User: The target is the stage 0 sporulation protein A homolog from Flavonifractor plautii: MKRSILVVDQSLDYCRWVTHALNGPMTEVLSALSTDEAIKFYTKYRFCLVIIDGVLAEQNKTRLLKILRETRVVPILALLPSVTSEKRTLFLRGGATAVLEKSCLVSELVAQTESLINLYLALNPEDGQFYTLAYGMDFIIDYMRHQLILDGEPIDMPRKEFEVLYDLARHPNQVLSAEQLYAHVWPDESCFNADASIKNHIMKIRKKLARYGKDCIRNVWGVGYSFSYPG

The starting binder is a nanobody: QVQLVEYGGGSVQAGGYLRLSCVASGSISGIFIMGWYRQAPGKERELVASIKNNGITHYADSVKGRFTISRDNAKNTVYLQMNSLKPEDTAVYYCAAAQNLPKITYYWGQGTQVTVSS

Computed backbone of the complex, before any changes:
Amino acid sequence: MKRSILVVDQSLDYCRWVTHALNGPMTEVLSALSTDEAIKFYTKYRFCLVIIDGVLAEQNKTRLLKILRETRVVPILALLPSVTSEKRTLFLRGGATAVLEKSCLVSELVAQTESLINLYLALNPEDGQFYTLAYGMDFIIDYMRHQLILDGEPIDMPRKEFEVLYDLARHPNQVLSAEQLYAHVWPDESCFNADASIKNHIMKIRKKLARYGKDCIRNVWGVGYSFSYPG
Amino acid sequence: QVQLVEYGGGSVQAGGYLRLSCVASGSISGIFIMGWYRQAPGKERELVASIKNNGITHYADSVKGRFTISRDNAKNTVYLQMNSLKPEDTAVYYCAAAQNLPKITYYWGQGTQVTVSS
Repeated sequence: MKRSILVVDQSLDYCRWVTHALNGPMTEVLSALSTDEAIKFYTKYRFCLVIIDGVLAEQNKTRLLKILRETRVVPILALLPSVTSEKRTLFLRGGATAVLEKSCLVSELVAQTESLINLYLALNPEDGQFYTLAYGMDFIIDYMRHQLILDGEPIDMPRKEFEVLYDLARHPNQVLSAEQLYAHVWPDESCFNADASIKNHIMKIRKKLARYGKDCIRNVWGVGYSFSYPG
Repeated sequence: QVQLVEYGGGSVQAGGYLRLSCVASGSISGIFIMGWYRQAPGKERELVASIKNNGITHYADSVKGRFTISRDNAKNTVYLQMNSLKPEDTAVYYCAAAQNLPKITYYWGQGTQVTVSS
């Protein structure tokens, strides 16, 4: 299951920009190009964050913010073309959790998004369970906290090794090629030497798993790799 | 803190049955999976069965088709129905729970003895 973010903006190009900045192996961005579409999605799906165009919210006489606030407590990030103290205060008092300029750096958008999502999941542990992958009780991954637990023990693992392992484990019994794994874990990088890179990561992952007797990654010769957990 | 108490252990003849129960109490919010482990003399503790909050179950190969795990959320109780028992099922059976609040933490019961005689 992925973390779901609702983006509400009339500009398809801007929604695509936000999606590119925030999308990932464990993050899904759903775009609504109108208030009506946003309400439909908000009532149909569970989101851990709403990002809303402040210009659209002003034109709508704040009805969308009111609906969001009356139905569920989900963080709301408002994006404005320019942020003055007056506008920031207006939106915060109107129900936004945070306010950023639309011209912010990708790094700033990502940091604000992660901060709000982490708070939401800490306060809503039932929703946080959607990001926990468990094979029995002896192989558990909490993707949000980058926590692998084997036989009740937390395992230190470099971020990219963790991401490769998680990508395999969330597609059990499915063969993923080195190119597919590389593209999922390094989405902004060319697939140069994917075979060698993925082989090295798999080797290191297997070494760590073997210390706990876990033999759950299979080579499928000429095709790729597969995860299978017994039972 | 989470406290787990097992009930229902004992001795039976091969081919018989037992039903174990585990009652969870205390600060149980955030428990997302419960299950049963067993440890035979001289052997390592092994997972027998588990059940997630949503009812999805998992079984060790050695007990599939013979054991059934179930949950009564109103009583915060997890059950293990053990049918067609074999002497190799003889072990101390431990209830376990994993709680994700604020990080994943395991809790264990004291254990209950199951003995299957031939």

Where does it sit?

Advisor: Numbering each chain sequentially, without an antibody scheme, the site centres on the target's loop residue Met137, surrounded by binder Ile33, Tyr37, Leu47, Ser50, Ala96 and Tyr106. The binder's CDR3 crosses target strand residues Ile140, Asp142 and Ile149 and reaches Pro125 and Arg145 in the helices. All structures and outcomes here are computed predictions, and real binding may differ.

User: What does the binder edit Ser29Phe do?

Advisor: Ser29, in CDR1, has no consistent contact with the target. With phenylalanine the modelled interface deteriorates, so the starting design remains the current lead. The variant cannot be placed reliably, which leaves the cause unclear.

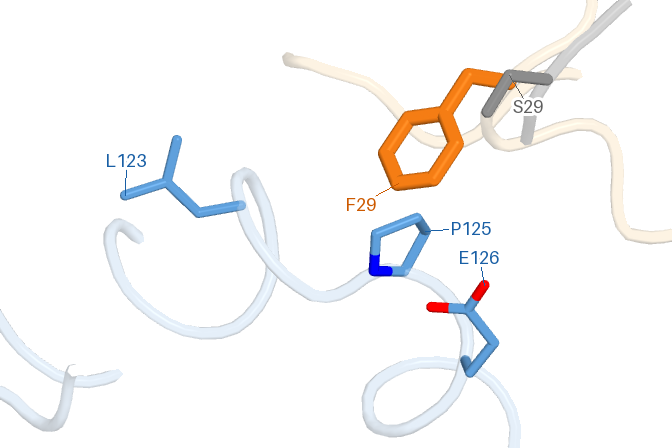
Ser29Phe near target Leu123, Pro125 and Glu126, with the old side chain gray, the new one orange and target residues blue. These views use one predicted model apiece and draw its polar contacts as dashes; the text counts only contacts that most of the models share.

User: What about Ile31Val/Phe32Met/Tyr106Pro?

Advisor: Ile31 grazes target Gln129, and Phe32 rests on target Gln129, Thr132 and Ile140. Tyr106 hydrogen-bonds to the target's Met137 backbone and covers Met137, Ile140, Ile149 and Gly152. The modelled interface deteriorates, and no dependable pose emerges. Losing two aromatic rings may matter, but the edits cannot be separated.

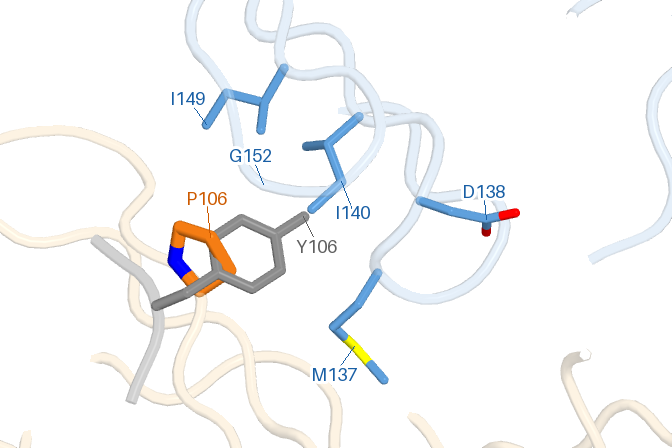
Tyr106Pro beside target Met137, Ile140, Ile149 and Gly152.

User: And Leu101Arg?

Advisor: Leu101, in CDR3, leans on target Pro125. The modelled interface is about unchanged, and the edit is not kept. Arginine finds no stable partner, and binder Tyr106 leaves target Ile149, suggesting neither lost contact is essential.

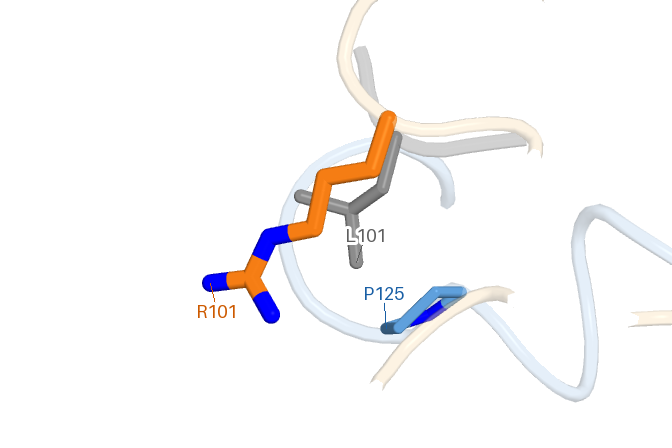
Leu101Arg beside target Pro125.

User: How does Phe32Asn/Met34Glu/Asn53Ala fare?

Advisor: Phe32 covers target Gln129, Thr132 and Ile140, Met34 brushes target Met137, and Asn53 hydrogen-bonds to target Gln129. The modelled interface deteriorates sharply, with no trustworthy placement. Lost contacts could be responsible, as could a charge at binder position 34, which usually faces the nanobody's core.

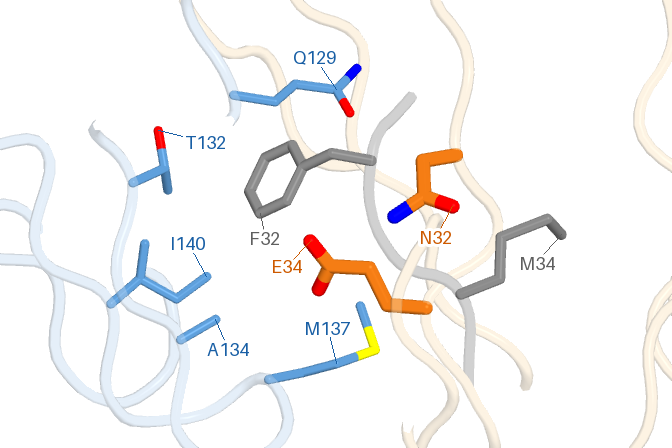
Phe32Asn/Met34Glu laid onto the earlier pose, near target Gln129, Thr132, Met137 and Ile140.

User: What happens with His58Tyr?

Advisor: His58, in CDR2, lies against target Gly136 and Gly231. The modelled interface holds about level, and histidine stays. Tyrosine keeps only the Gly136 contact, which binder Ser50 loses, so the larger ring seems to add nothing.

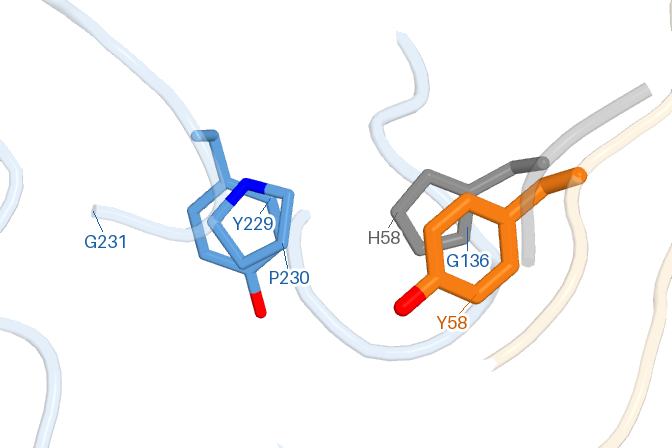
His58Tyr near target Gly136, Tyr229 and Gly231.

User: And Ser29Phe/Ala98Leu/Asn100Tyr?

Advisor: Ser29 has no regular partner, Ala98 just reaches target Met137 and Ile140, and Asn100 hydrogen-bonds to target Asp142 and Arg145. The modelled interface improves, making this the current lead.

Phe29 meets target Pro125, and Leu98 settles against target Met137 and Ile140. Tyr100 lies along target Gln129, Asp142 and Arg145, hydrogen-bonding to Asp142 and, through its own backbone, to Arg145. The added packing plausibly outweighs binder Phe32 leaving target Ile140 and binder Lys52 leaving target Ala134, though this trial singles out no edit.

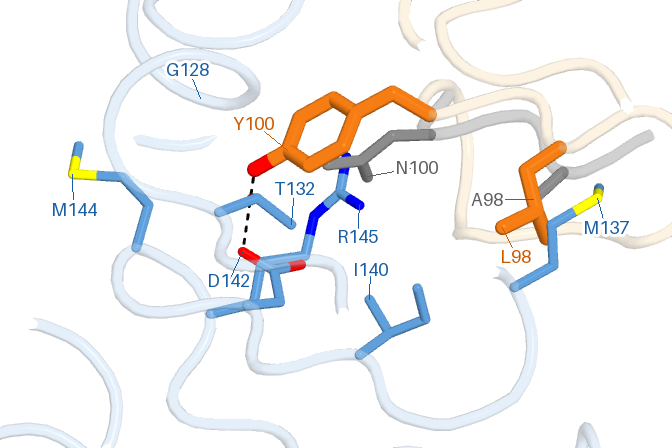
Ala98Leu/Asn100Tyr among target Met137, Ile140, Asp142 and Arg145.

User: What about Phe29Tyr/Pro102Leu/Ile104Lys?

Advisor: Phe29 touches target Pro125, Pro102's backbone bonds to target Arg145, and Ile104 rests on target Asp142 and Ile149. Here the modelled interface deteriorates greatly.

Tyr29 adds a hydrogen bond to target Glu126, while Leu102 meets target Ala122 but loses the backbone bond. Lys104 forms a salt bridge with target Asp142, yet sits near the positive Arg145. Binder Leu47 and Ser50 leave target Met137. Repulsion and lost contacts may outweigh the new bonds.

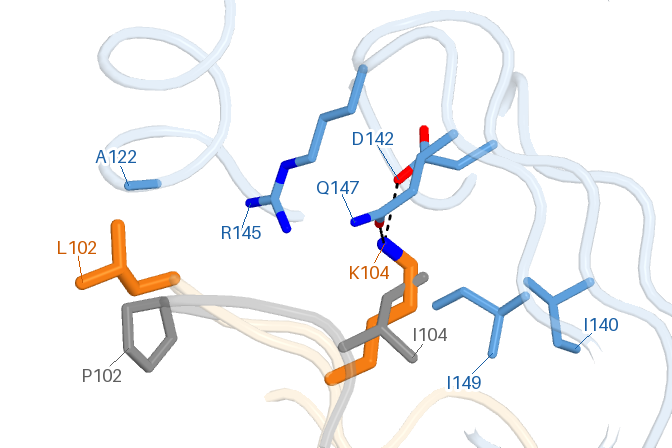
Pro102Leu/Ile104Lys near target Ala122, Asp142, Arg145 and Ile149.

User: What does the reversal Tyr100Asn show?

Advisor: Tyr100 spans target Gln129, Asp142 and Arg145. Without it, the modelled interface deteriorates. Asparagine hydrogen-bonds to target Thr132 and Arg145, and binder Lys52 regains target Ala134, but the ring's packing and the Asp142 bond disappear. Tyrosine therefore contributes in its own right, probably by combining both kinds of contact.

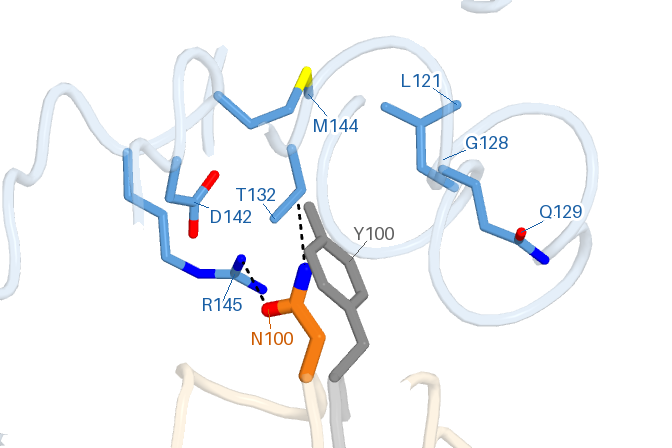
Tyr100Asn among target Gln129, Thr132, Asp142 and Arg145.

User: And Ile104Tyr?

Advisor: Ile104 sits on target Asp142 and Ile149. The modelled interface deteriorates with this edit. Tyrosine also reaches target Ile140 and Gln147 and hydrogen-bonds to Asp142, but binder Leu47 and Leu98 lose target Met137. The bulkier ring may nudge the binder off that loop.

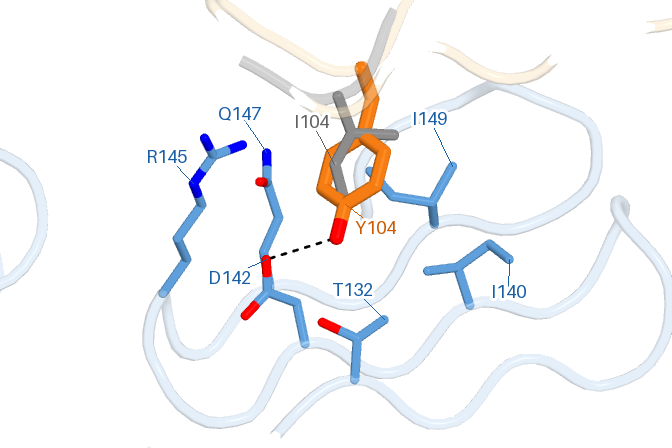
Ile104Tyr beside target Ile140, Asp142, Gln147 and Ile149.

User: How about Tyr100Trp/Leu101Val/Tyr106Trp?

Advisor: Tyr100 bonds to target Asp142 and Arg145, Leu101 touches target Ala122 and Pro125, and Tyr106 bonds to the target's Met137 backbone. The modelled interface deteriorates markedly.

Trp100 spreads over the target helices, including Leu121 and Met144, but gives up Asp142. Val101 retains only target Pro125, and Trp106 still touches target Met137 without bonding to it. Losing both tyrosine hydroxyls is a possible cause.

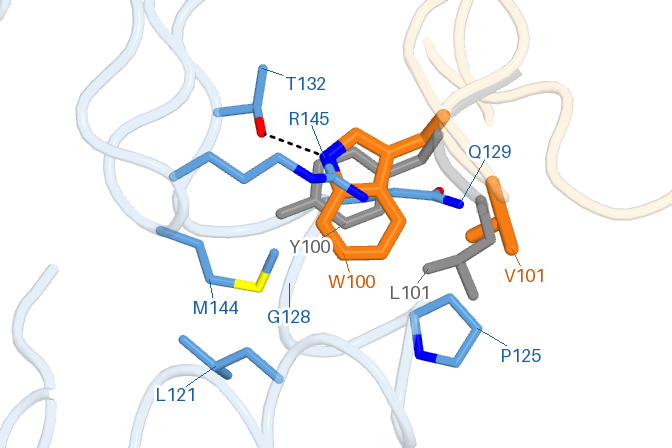
Tyr100Trp/Leu101Val near target Leu121, Pro125, Met144 and Arg145.

User: What does Gly35Arg do?

Advisor: Gly35 makes only glancing contact with target Met137. The modelled interface deteriorates severely, and the binder has no reliable pose. A long, charged side chain probably crowds the space that the methionine occupies.

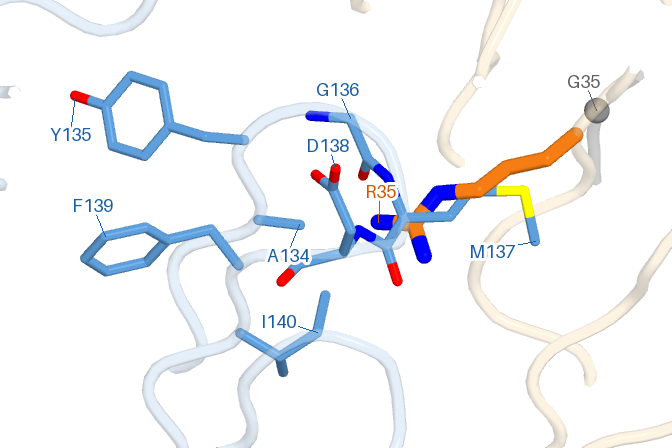
Gly35Arg laid onto the earlier pose, near target Gly136, Met137 and Asp138.

User: And Tyr59Lys?

Advisor: Tyr59, in CDR2, skims the target's terminal Gly231. The modelled interface stays much the same, so the current lead stands. Lysine's contact is equally faint, as suits a peripheral position.

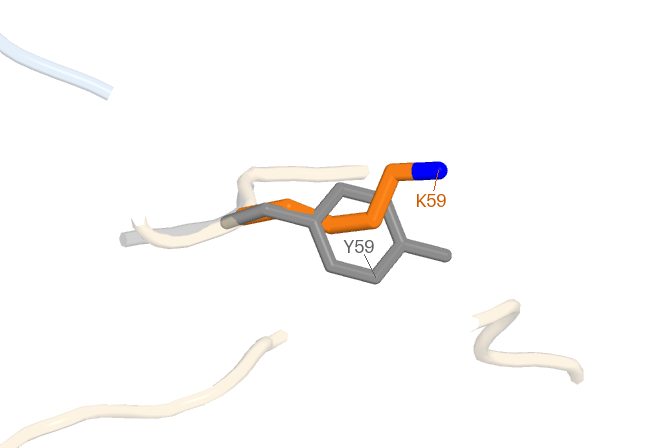
Tyr59Lys, with no target residue close enough to draw.

User: What about Ser50Asp?

Advisor: Ser50, in CDR2, sits against target Met137. The modelled interface deteriorates steeply. Aspartate touches target Gly136 and hydrogen-bonds to the Met137 backbone, but neither it nor binder Leu47 packs against that methionine. A carboxylate is likely a poor lining for a greasy pocket.

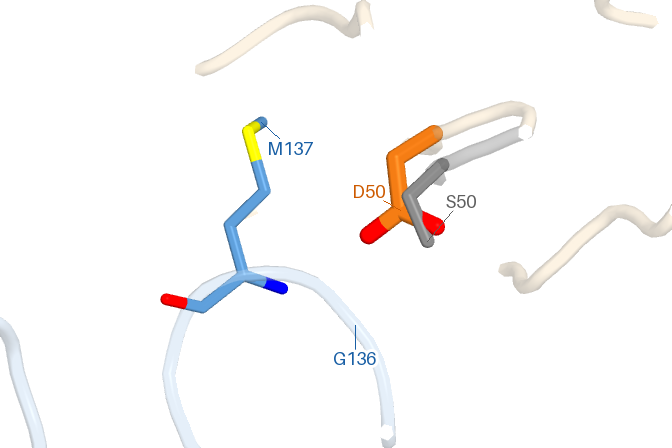
Ser50Asp beside target Gly136 and Met137.

User: How does Tyr106Asn fare?

Advisor: Tyr106 covers target Met137 and Gly152 and bonds to the Met137 backbone. The modelled interface deteriorates by a wide margin. Asparagine keeps only target Gly152, and the pose shifts. Binder Tyr37 takes over the backbone bond, while binder Leu47 and Ser50 lose the methionine. The tyrosine at 106 appears to hold the binder in register.

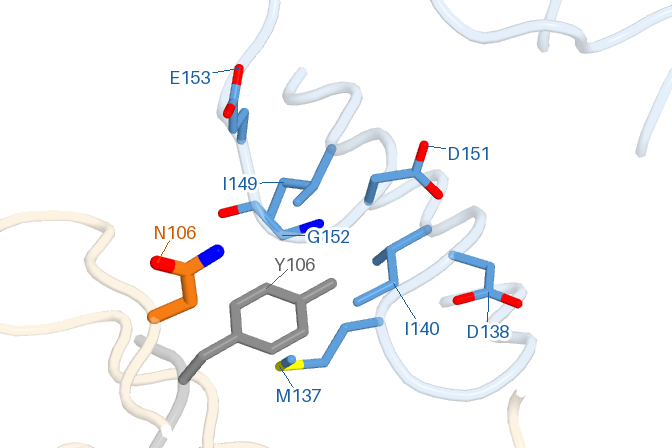
Tyr106Asn near target Met137, Asp138 and Gly152.

User: And Pro102Glu?

Advisor: Pro102 hydrogen-bonds through its backbone to target Arg145. With glutamate the modelled interface improves, and the edit joins the current lead.

That bond persists, and Arg145 now also bonds to binder Leu101's backbone and to binder Tyr100's side chain in place of its backbone. Binder Tyr37 gains target Asp138. No salt bridge appears, so the benefit may come from a freer loop or a general attraction to the positive Arg145.

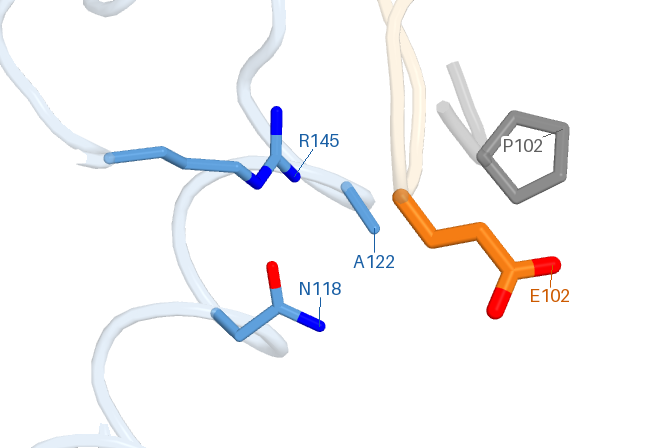
Pro102Glu near target Asn118, Ala122 and Arg145.

User: What does Leu101Arg do in this background?

Advisor: Leu101 now contacts target Arg145 through a backbone hydrogen bond. The modelled interface improves, and this variant becomes the current lead.

Arginine keeps that bond and adds one to the target's Ala122 backbone. Binder Glu102 gains packing against target Ala122, and binder Tyr106 against target Met137, although binder Lys64 loses a bond to target Gly231. The same edit is neutral in the starting design, so the intervening edits probably position arginine to reach a partner.

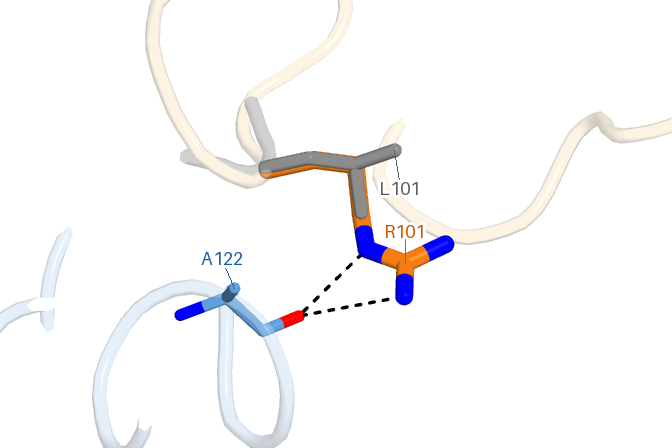
Leu101Arg beside target Ala122.

User: And Ile104Phe?

Advisor: Ile104 still rests on target Asp142 and Ile149. The modelled interface deteriorates, so isoleucine stays. Phenylalanine adds target Ile140, but binder Tyr37, Lys52 and Leu98 lose contacts with target Asp138, Thr132 and Met137, respectively. As with tyrosine, local bulk seems to cost contacts elsewhere.

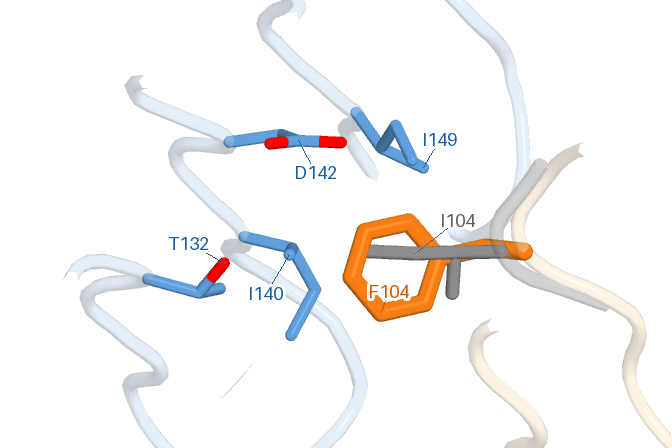
Ile104Phe among target Thr132, Ile140, Asp142 and Ile149.

User: Which design is best overall?

Advisor: It carries Ser29Phe/Ala98Leu/Asn100Tyr/Leu101Arg/Pro102Glu. Its modelled interface improves greatly on the start and is predicted with confidence. Its sequence is: QVQLVEYGGGSVQAGGYLRLSCVASGSIFGIFIMGWYRQAPGKERELVASIKNNGITHYADSVKGRFTISRDNAKNTVYLQMNSLKPEDTAVYYCAALQYREKITYYWGQGTQVTVSS

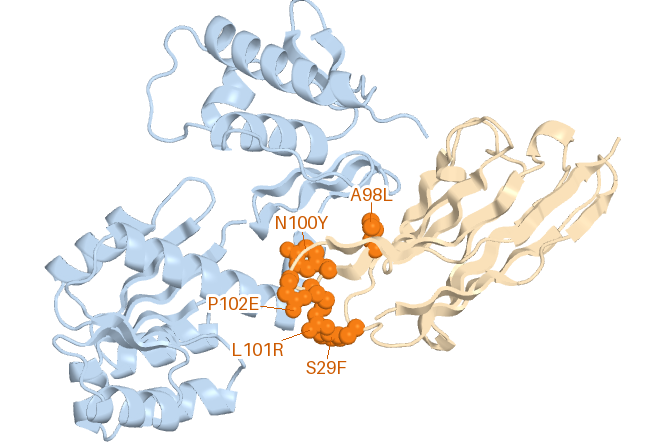
The whole final complex, with the target pale blue, the binder pale orange and side chains that differ from the start as orange spheres.

User: What does this target want from a binder?

Advisor: The predictions favor a snug, uncharged pocket around target Met137, lined by binder Ile33, Tyr37, Leu47, Ala96 and Leu98. They favor keeping binder Gly35 and Ser50 small, with Tyr106 supplying both a ring and a hydrogen bond to the target's backbone.

Around target Asp142 and Arg145, they favor binder Tyr100, a CDR3 backbone able to bond to Arg145, and Glu102 together with Arg101, which reaches target Ala122. At binder position 104, compact, aliphatic isoleucine does better than either ring tried. Binder Phe29 and Leu98 add packing, but neither is shown to help alone, and Phe29 by itself does worse.

The predictions argue against charged residues in the methionine pocket, against replacing binder Tyr100 or Tyr106, and against extra local contacts that come at the expense of packing around target Met137.